Scientist: The target is a DUF6922 domain-containing protein from the Microgenomates group: MALPKFLQPCLASYNLGQLNIKRDKILIITSVLNQGGYRTLKWLTKTYGQKEIKSVVRNPVRGMWYEWILKYWLKIFGAKLPNQIYQKAIIKL

The starting design is a 93-residue minibinder: LRDILERLADLLAAKMAERPGDDDLFDLIVDHQYTAKRYIALEAAVAASGGHMSGADRAEEAEIKRLLRQVLRKMERFVPDDPEYQAVVREFN

Co-folded model of the target and the binder:
């Protein structure tokens, strides 16, 4: 039930003990793609299917994405977003 | 080096369109993305110092090149006869 401790750096503001792999997959996938290191990224590929990861990229959470990371994965999945959705997803610095 | 990483992303995206759901390909894409992430961070750090590469920056660049060589080796199984792939290999070497 508990997420591996090595996820904590990419989910810094969250209590891992209260997160669930299925219920919170959008948050977990988004955070790992944007903030995860190598081990965490490999864990992601073994934990979620490609379709689940693609869906999160195609429906990006507002304000949680580094632009180059979102661009990268949209390219990989051959997806395009309405400009408004894309711009709203990008972290505002 | 950025040009090489971007050209490889294009090749990987094209192969992903041909083989959706290929887990070995997806694993390779994660390796490439991780390598690109480290390069973008290095590029930003060097730019912030006015173009100066510290000894640590040079060590990081060497590690990035090692990771990229591994990505290129793994890509051979997916795109061995692709002229763009072979051009990238020549340019990297």
């Amino acid at each position: 039930m508990a997420l591996p401790k090595f996820l904590q750096p990419c989910l810094a503001s969250y209590n891992l003990g209260q997160l669930n792999i299925k219920r919170d997959k959008i948050l977990i996938i988004t955070s790992v793609l944007n903030q995860g290191g190598y081990r965490t990224l490999k864990w992601l590929t073994k934990t979620y299917g490609q379709k689940e990861i693609k869906s999160v990229v195609r429906n990006p959470v507002r304000g949680m994405w580094y632009e180059w990371i979102l661009k990268y994965w949209l390219k990989i999945f051959g997806a395009k977003l309405p400009n408004q959705i894309y711009q709203k997803a990008i972290i505002k610095l | 080096l950025r040009d090489i990483l971007e050209r490889l992303a294009d090749l990987l995206a094209a192969k992903m369109a041909e083989r959706p759901g290929d887990d070995d390909l997806f694993d390779l894409i994660v390796d490439h993305q991780y390598t690109a992430k480290r390069y973008i961070a290095l590029e930003a750090a060097v730019a912030a110092s006015g173009g100066h590469m510290s000894g640590a920056d040079r060590a990081e660049e060497a590690e990035i090149k090692r990771l990229l060589r591994q990505v290129l080796r793994k890509m051979e199984r997916f795109v061995p006869d692709d002229p763009e792939y072979q051009a990238v290999v020549r340019e990297f070497n």

Where do they meet?

Colleague: The binder's second helix lies across a surface rich in aromatic residues, including target Y38, W68, Y72, W73 and F77. Its first helix sits by target K75 and I76, and the connecting loop reaches target Q50. These structures and all the binding changes are computed predictions, not laboratory measurements.

Scientist: With that binder as the working design, is H32->K plus Y34->F worth pursuing?

Colleague: No, it is predicted to bind far worse. In helix 2, K32 still touches target Y72 but lacks histidine's hydrogen bond to it, while F34 keeps target Y38 and loses G37. Binder Q33 also loses its backbone hydrogen bond with target Y72. Either edit could be responsible.

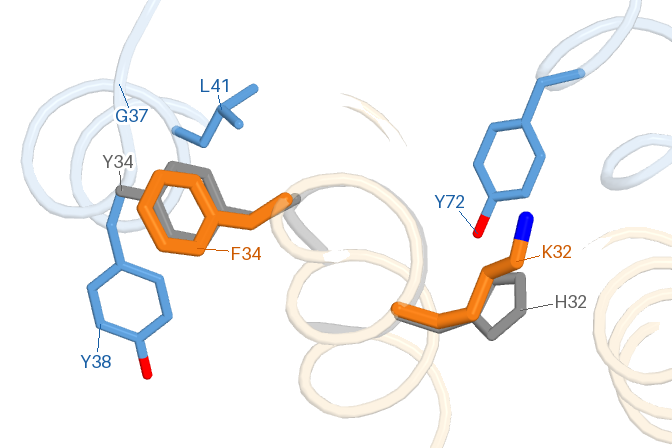
Y34->F and H32->K near target G37, Y38, L41 and Y72, with old side chains gray, new ones orange and target residues blue. In every panel, a dashed line is a polar contact in that particular model; the text counts only contacts that most of the models share.

Scientist: Would A13->K be expected to raise or lower binding?

Colleague: Neither; predicted binding is about the same, so alanine stays. This helix 1 alanine rests against target K75 and I76. Lysine touches only K75, with no evident penalty for its like charge.

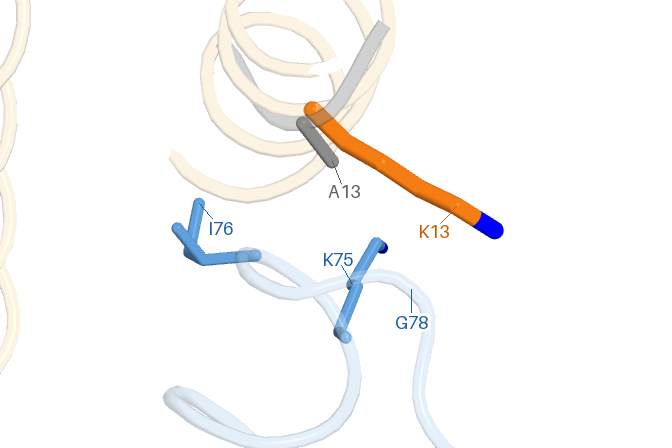
A13->K beside target K75, I76 and G78.

Scientist: Tell me whether M16->R raises, lowers or preserves binding.

Colleague: Preserves it, in the model, and the edit is left out. Methionine in helix 1 contacts target F77. Arginine keeps that, adds target I76 and hydrogen-bonds to target Q50. But it approaches the positive target K54, and binder G21 loses its bond to Q50, so gains and costs may cancel.

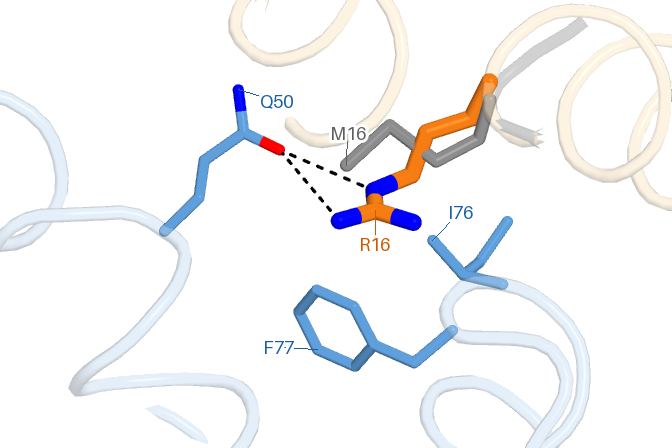
M16->R with target Q50, I76 and F77.

Scientist: Would A36->K bind better or worse than the working design?

Colleague: Better, by prediction, so K36 joins the working design. Alanine in helix 2 only grazes target W68, whereas lysine lies against both W68 and Y72. Its long hydrocarbon stem probably covers ring surface that a methyl group cannot reach.

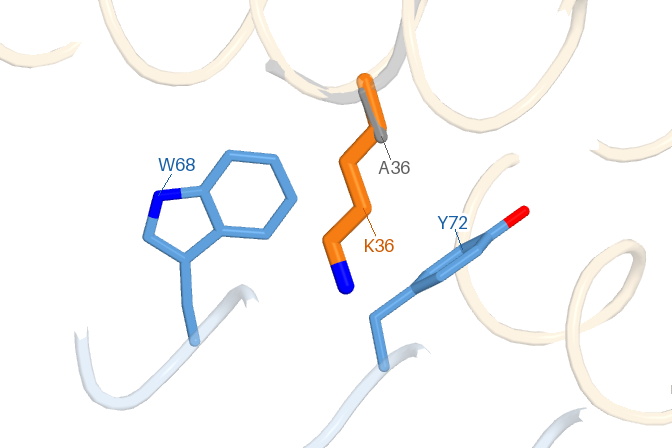
A36->K beside target W68 and Y72.

Scientist: Does A41->R make the binder stickier?

Colleague: No, it is modelled as about equally sticky and is not kept. Although this position is on helix 2, neither side chain makes lasting contact with the target.

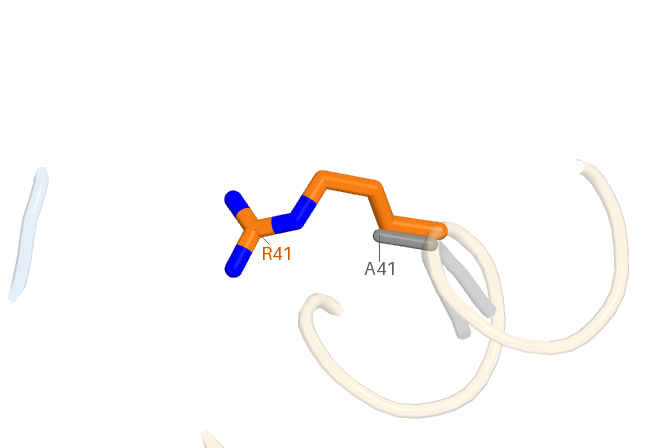
A41->R, with no target residue close enough to draw.

Scientist: Is the design with D22->H and K36->Y worth pursuing?

Colleague: No, predicted binding is worse. Loop residue D22 has a backbone hydrogen bond with target Q50, which H22 hardly reaches, and binder D23 loses its bond there too. Y36 meets target W68 and Y72 as lysine does. That suggests the loop edit, but the two are not separated.

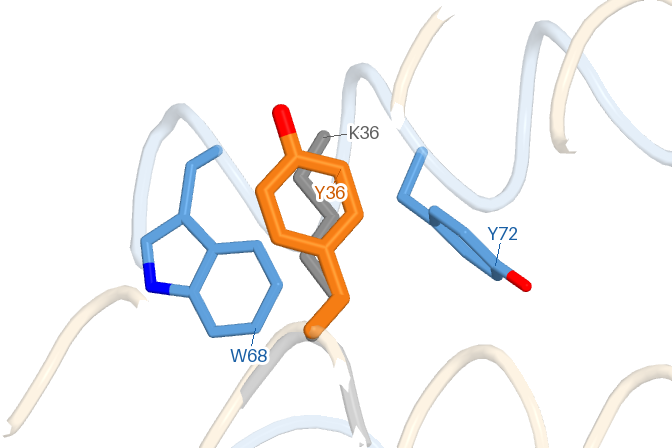
K36->Y beside target W68 and Y72.

Scientist: Would F26->N with V30->L raise or lower binding?

Colleague: Lower it, the prediction says. F26 in helix 2 nestles among target T45, Q50, I53, W73 and F77, and the small, polar asparagine holds none of them steadily. L30 keeps target L41 and K42, trading T45 for Y38. Vacating a largely hydrophobic pocket is the likely cost, though leucine may contribute.

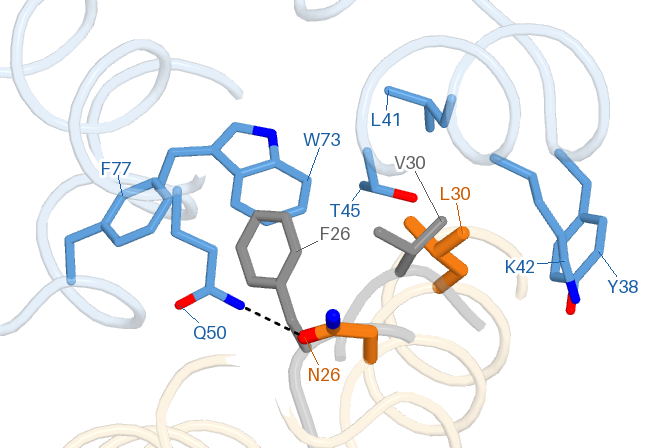
V30->L and F26->N among target Y38, L41, K42, T45, Q50, W73 and F77.

Scientist: Does Y34->N raise, lower or preserve binding?

Colleague: It lowers computed binding. Tyrosine spans target G37 and Y38, while asparagine reaches only Y38. Binder D23 and D31 also lose hydrogen bonds to target Q50 and Y38, respectively. A broad ring plausibly suits the backbone surface that glycine leaves exposed.

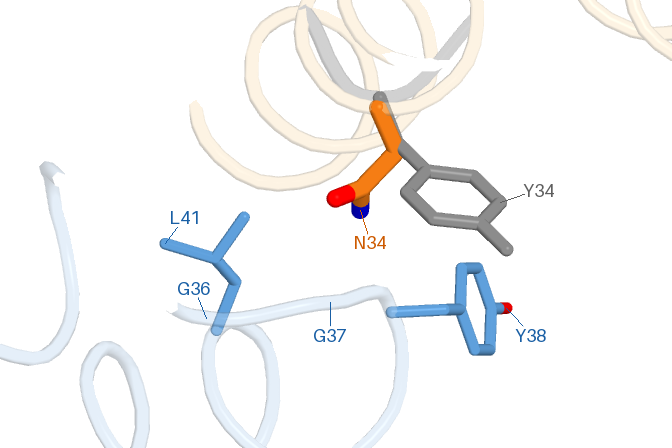
Y34->N near target G36, G37, Y38 and L41.

Scientist: Would D23->N bind better or worse?

Colleague: Neither; it is predicted to be about the same, and aspartate stays. Early in helix 2, D23 hydrogen-bonds to target Q50, which asparagine merely brushes. That bond alone appears dispensable.

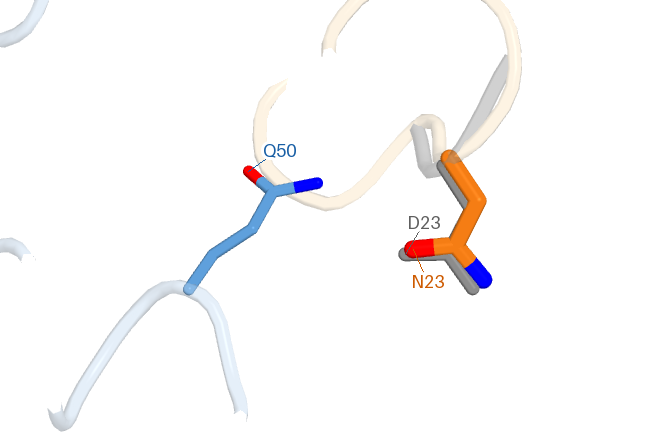
D23->N beside target Q50.

Scientist: Does I40->V make the binder stickier?

Colleague: No, about equally sticky in the model, so isoleucine remains. Both branched side chains lean on target W68 from helix 2, and isoleucine's extra carbon seems to add little.

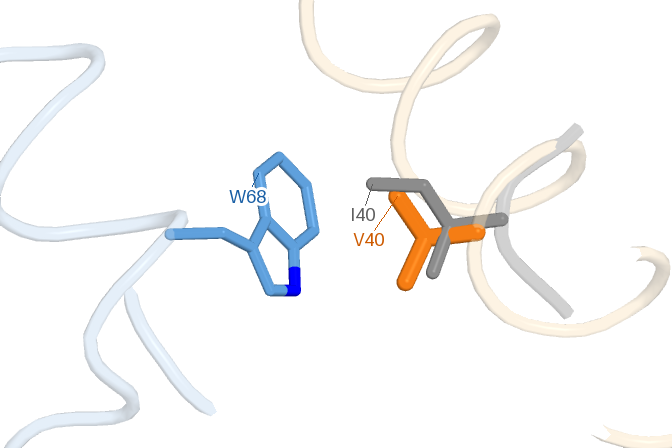
I40->V beside target W68.

Scientist: Is Y34->G worth pursuing?

Colleague: No, it is expected to bind far worse. Glycine gives up both target G37 and Y38, and the same neighbouring hydrogen bonds disappear as with asparagine. The larger drop may reflect losing the side chain altogether, along with glycine's tendency to loosen a helix.

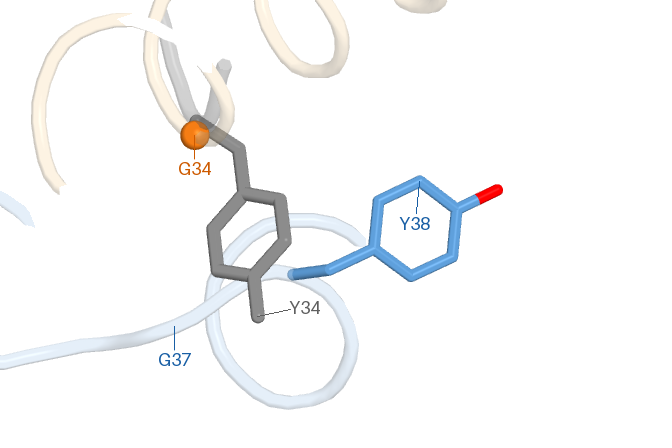
Y34->G near target G37 and Y38.

Scientist: Relative to the working design, would D31->N with K37->R raise or lower binding?

Colleague: Lower it, according to the prediction. In helix 2, N31 retains the hydrogen bond to target Y38 but, being neutral, loses the salt bridge with target K42. Binder D27 and V30 each lose an interaction with that lysine too. R37, like K37, bonds to the backbone of target G36 and touches W68. The missing charge is a plausible cause, though it is not isolated.

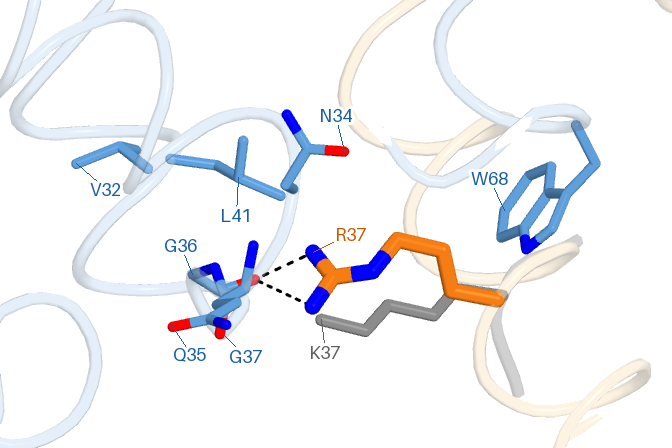
K37->R near target Q35, G36, G37, L41 and W68.

Scientist: Tell me whether F26->W raises, lowers or preserves binding.

Colleague: Lowers it, as modelled. Tryptophan touches the same pocket residues as phenylalanine, but binder A13 and M16 lose target I76, and binder D22 loses its backbone bond with target Q50. The larger ring may push neighbouring parts of the binder out of place.

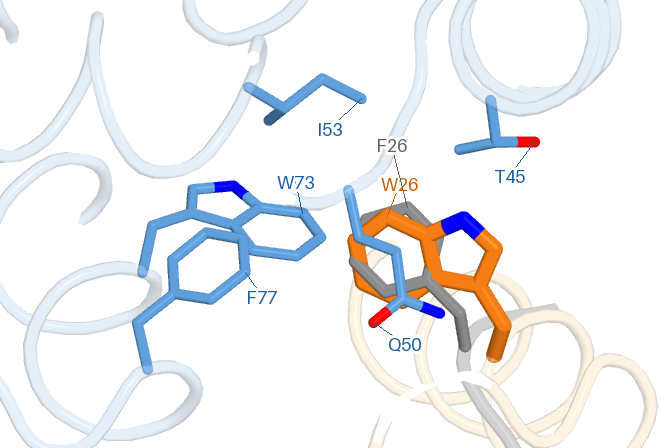
F26->W among target T45, Q50, I53, W73 and F77.

Scientist: Would the design with E6->K and K36->R bind better or worse?

Colleague: Worse, by prediction. E6 in helix 1 only skims target K75, and lysine there brings two positive charges together. R36 keeps target Y72 but lets go of W68. Repulsion, reduced ring coverage or both could account for it.

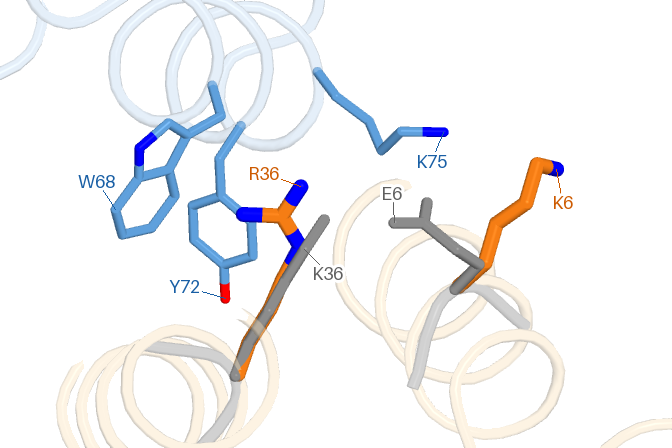
K36->R and E6->K with target W68, Y72 and K75.

Scientist: Does A13->V with V30->A make the binder stickier?

Colleague: No, far less sticky in the model. V13 keeps alanine's contacts with target K75 and I76. V30 fits against target L41, K42 and T45, whereas A30 reaches only L41. A gap in the middle of the interface is the likelier explanation, although valine at 13 may also matter.

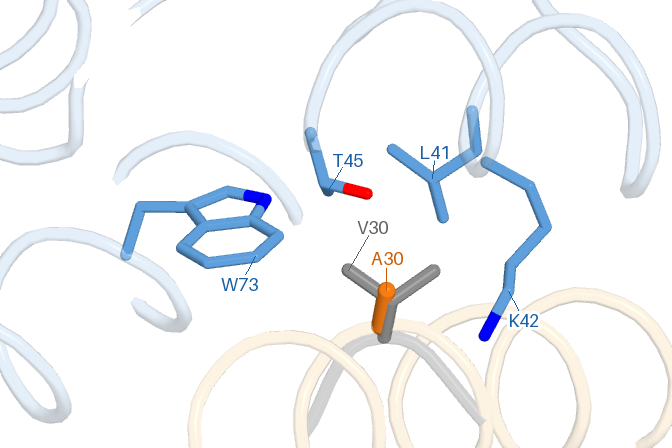
V30->A near target L41, K42, T45 and W73.

Scientist: Is M16->A with G21->Y worth pursuing?

Colleague: Not for binding; the prediction is essentially unchanged, so neither is kept. A16 loses methionine's contact with target F77 and most of that with I76. In the loop, Y21 retains the backbone bond to target Q50 and lies along Q50, K51 and K54, perhaps making up the loss.

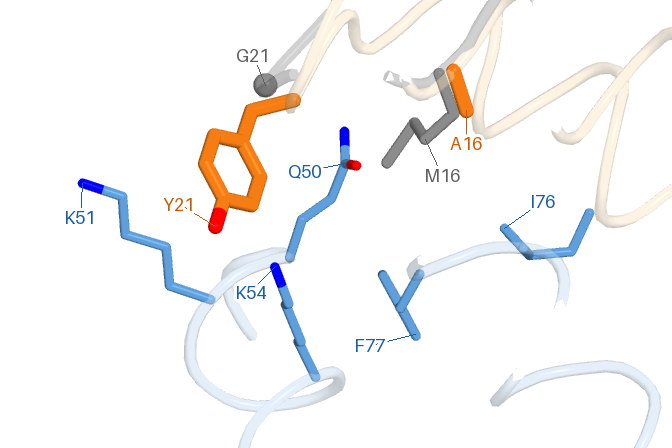
G21->Y and M16->A with target Q50, K51, K54, I76 and F77.

Scientist: Would Q33->F with K37->Q be expected to raise or lower binding?

Colleague: Raise it, the model indicates, and both enter the working design. Q33 in helix 2 touches target Y72 and W73. Phenylalanine keeps those and the backbone bond with Y72, and extends to target L41, W68 and I69. Q37 preserves lysine's contacts with target G36 and W68, while binder D31 loses its bond to target Y38. Filling a hydrophobic hollow probably helps, but neither edit can be credited alone.

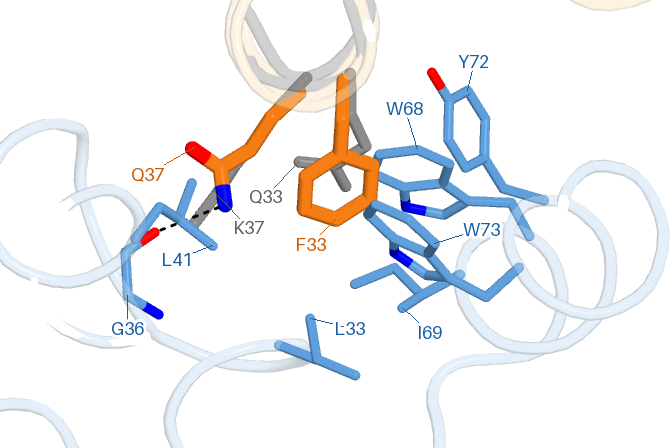
Q33->F and K37->Q among target G36, L41, W68, I69, Y72 and W73.

Scientist: Would F26->H with Y34->F bind better or worse than this working design?

Colleague: Far worse, as predicted. The more polar H26 leaves the pocket and only grazes target Q50, and binder G21, D22 and D23 all lose their hydrogen bonds to that glutamine. F34 keeps tyrosine's contacts with target G37, Y38 and L41. This points toward position 26, but both designs carrying F34 fare badly, so the tyrosine hydroxyl may matter too.

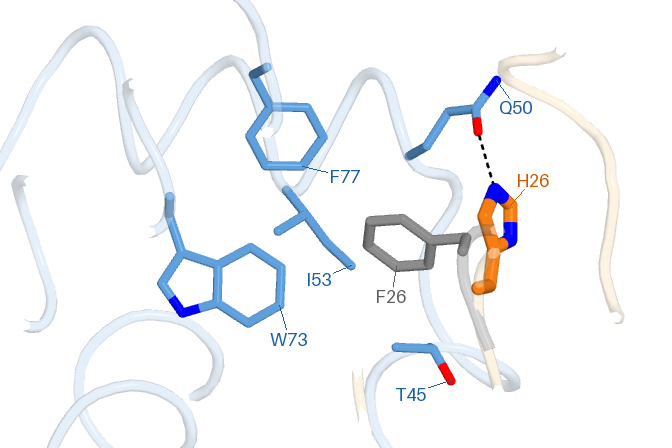
F26->H with target T45, Q50, I53, W73 and F77.

Scientist: Which design is best overall?

Colleague: The one carrying Q33->F, A36->K and K37->Q. It is predicted to bind far better than the start, with a confidently modelled interface. Its sequence is: LRDILERLADLLAAKMAERPGDDDLFDLIVDHFYTKQRYIALEAAVAASGGHMSGADRAEEAEIKRLLRQVLRKMERFVPDDPEYQAVVREFN

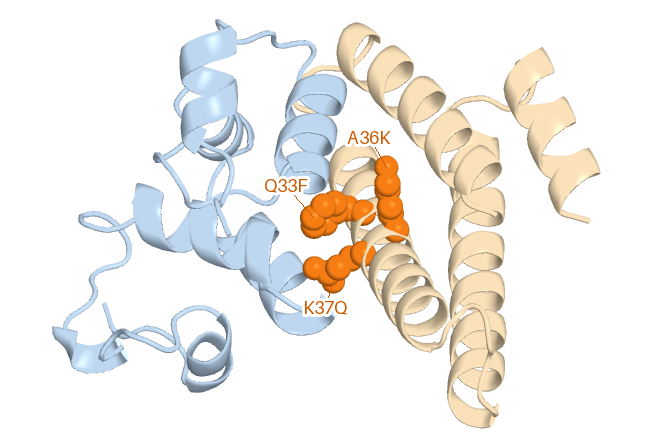
The final complex, with the target pale blue, the binder pale orange and the side chains from Q33->F, A36->K and K37->Q as orange spheres.

Scientist: What does this target want from a binder?

Colleague: The predictions favor a helix that closely covers its hydrophobic surface. Binder position 26 suits phenylalanine, in the pocket by target I53, W73 and F77. Position 34 suits tyrosine over target G37 and Y38, and 36 suits a long lysine across target W68 and Y72. Paired edits also support valine at 30, phenylalanine at 33 alongside glutamine at 37, an acid at 31 facing target K42, and a hydrogen-bonding histidine at 32 by target Y72.

They disfavor shrinking 34 or enlarging 26 and, less certainly, a polar residue at 26, alanine at 30 or a positive charge at 6 near target K75. Binder positions 13, 16, 21, 23, 40 and 41 each tolerate some change, without a predicted gain in binding.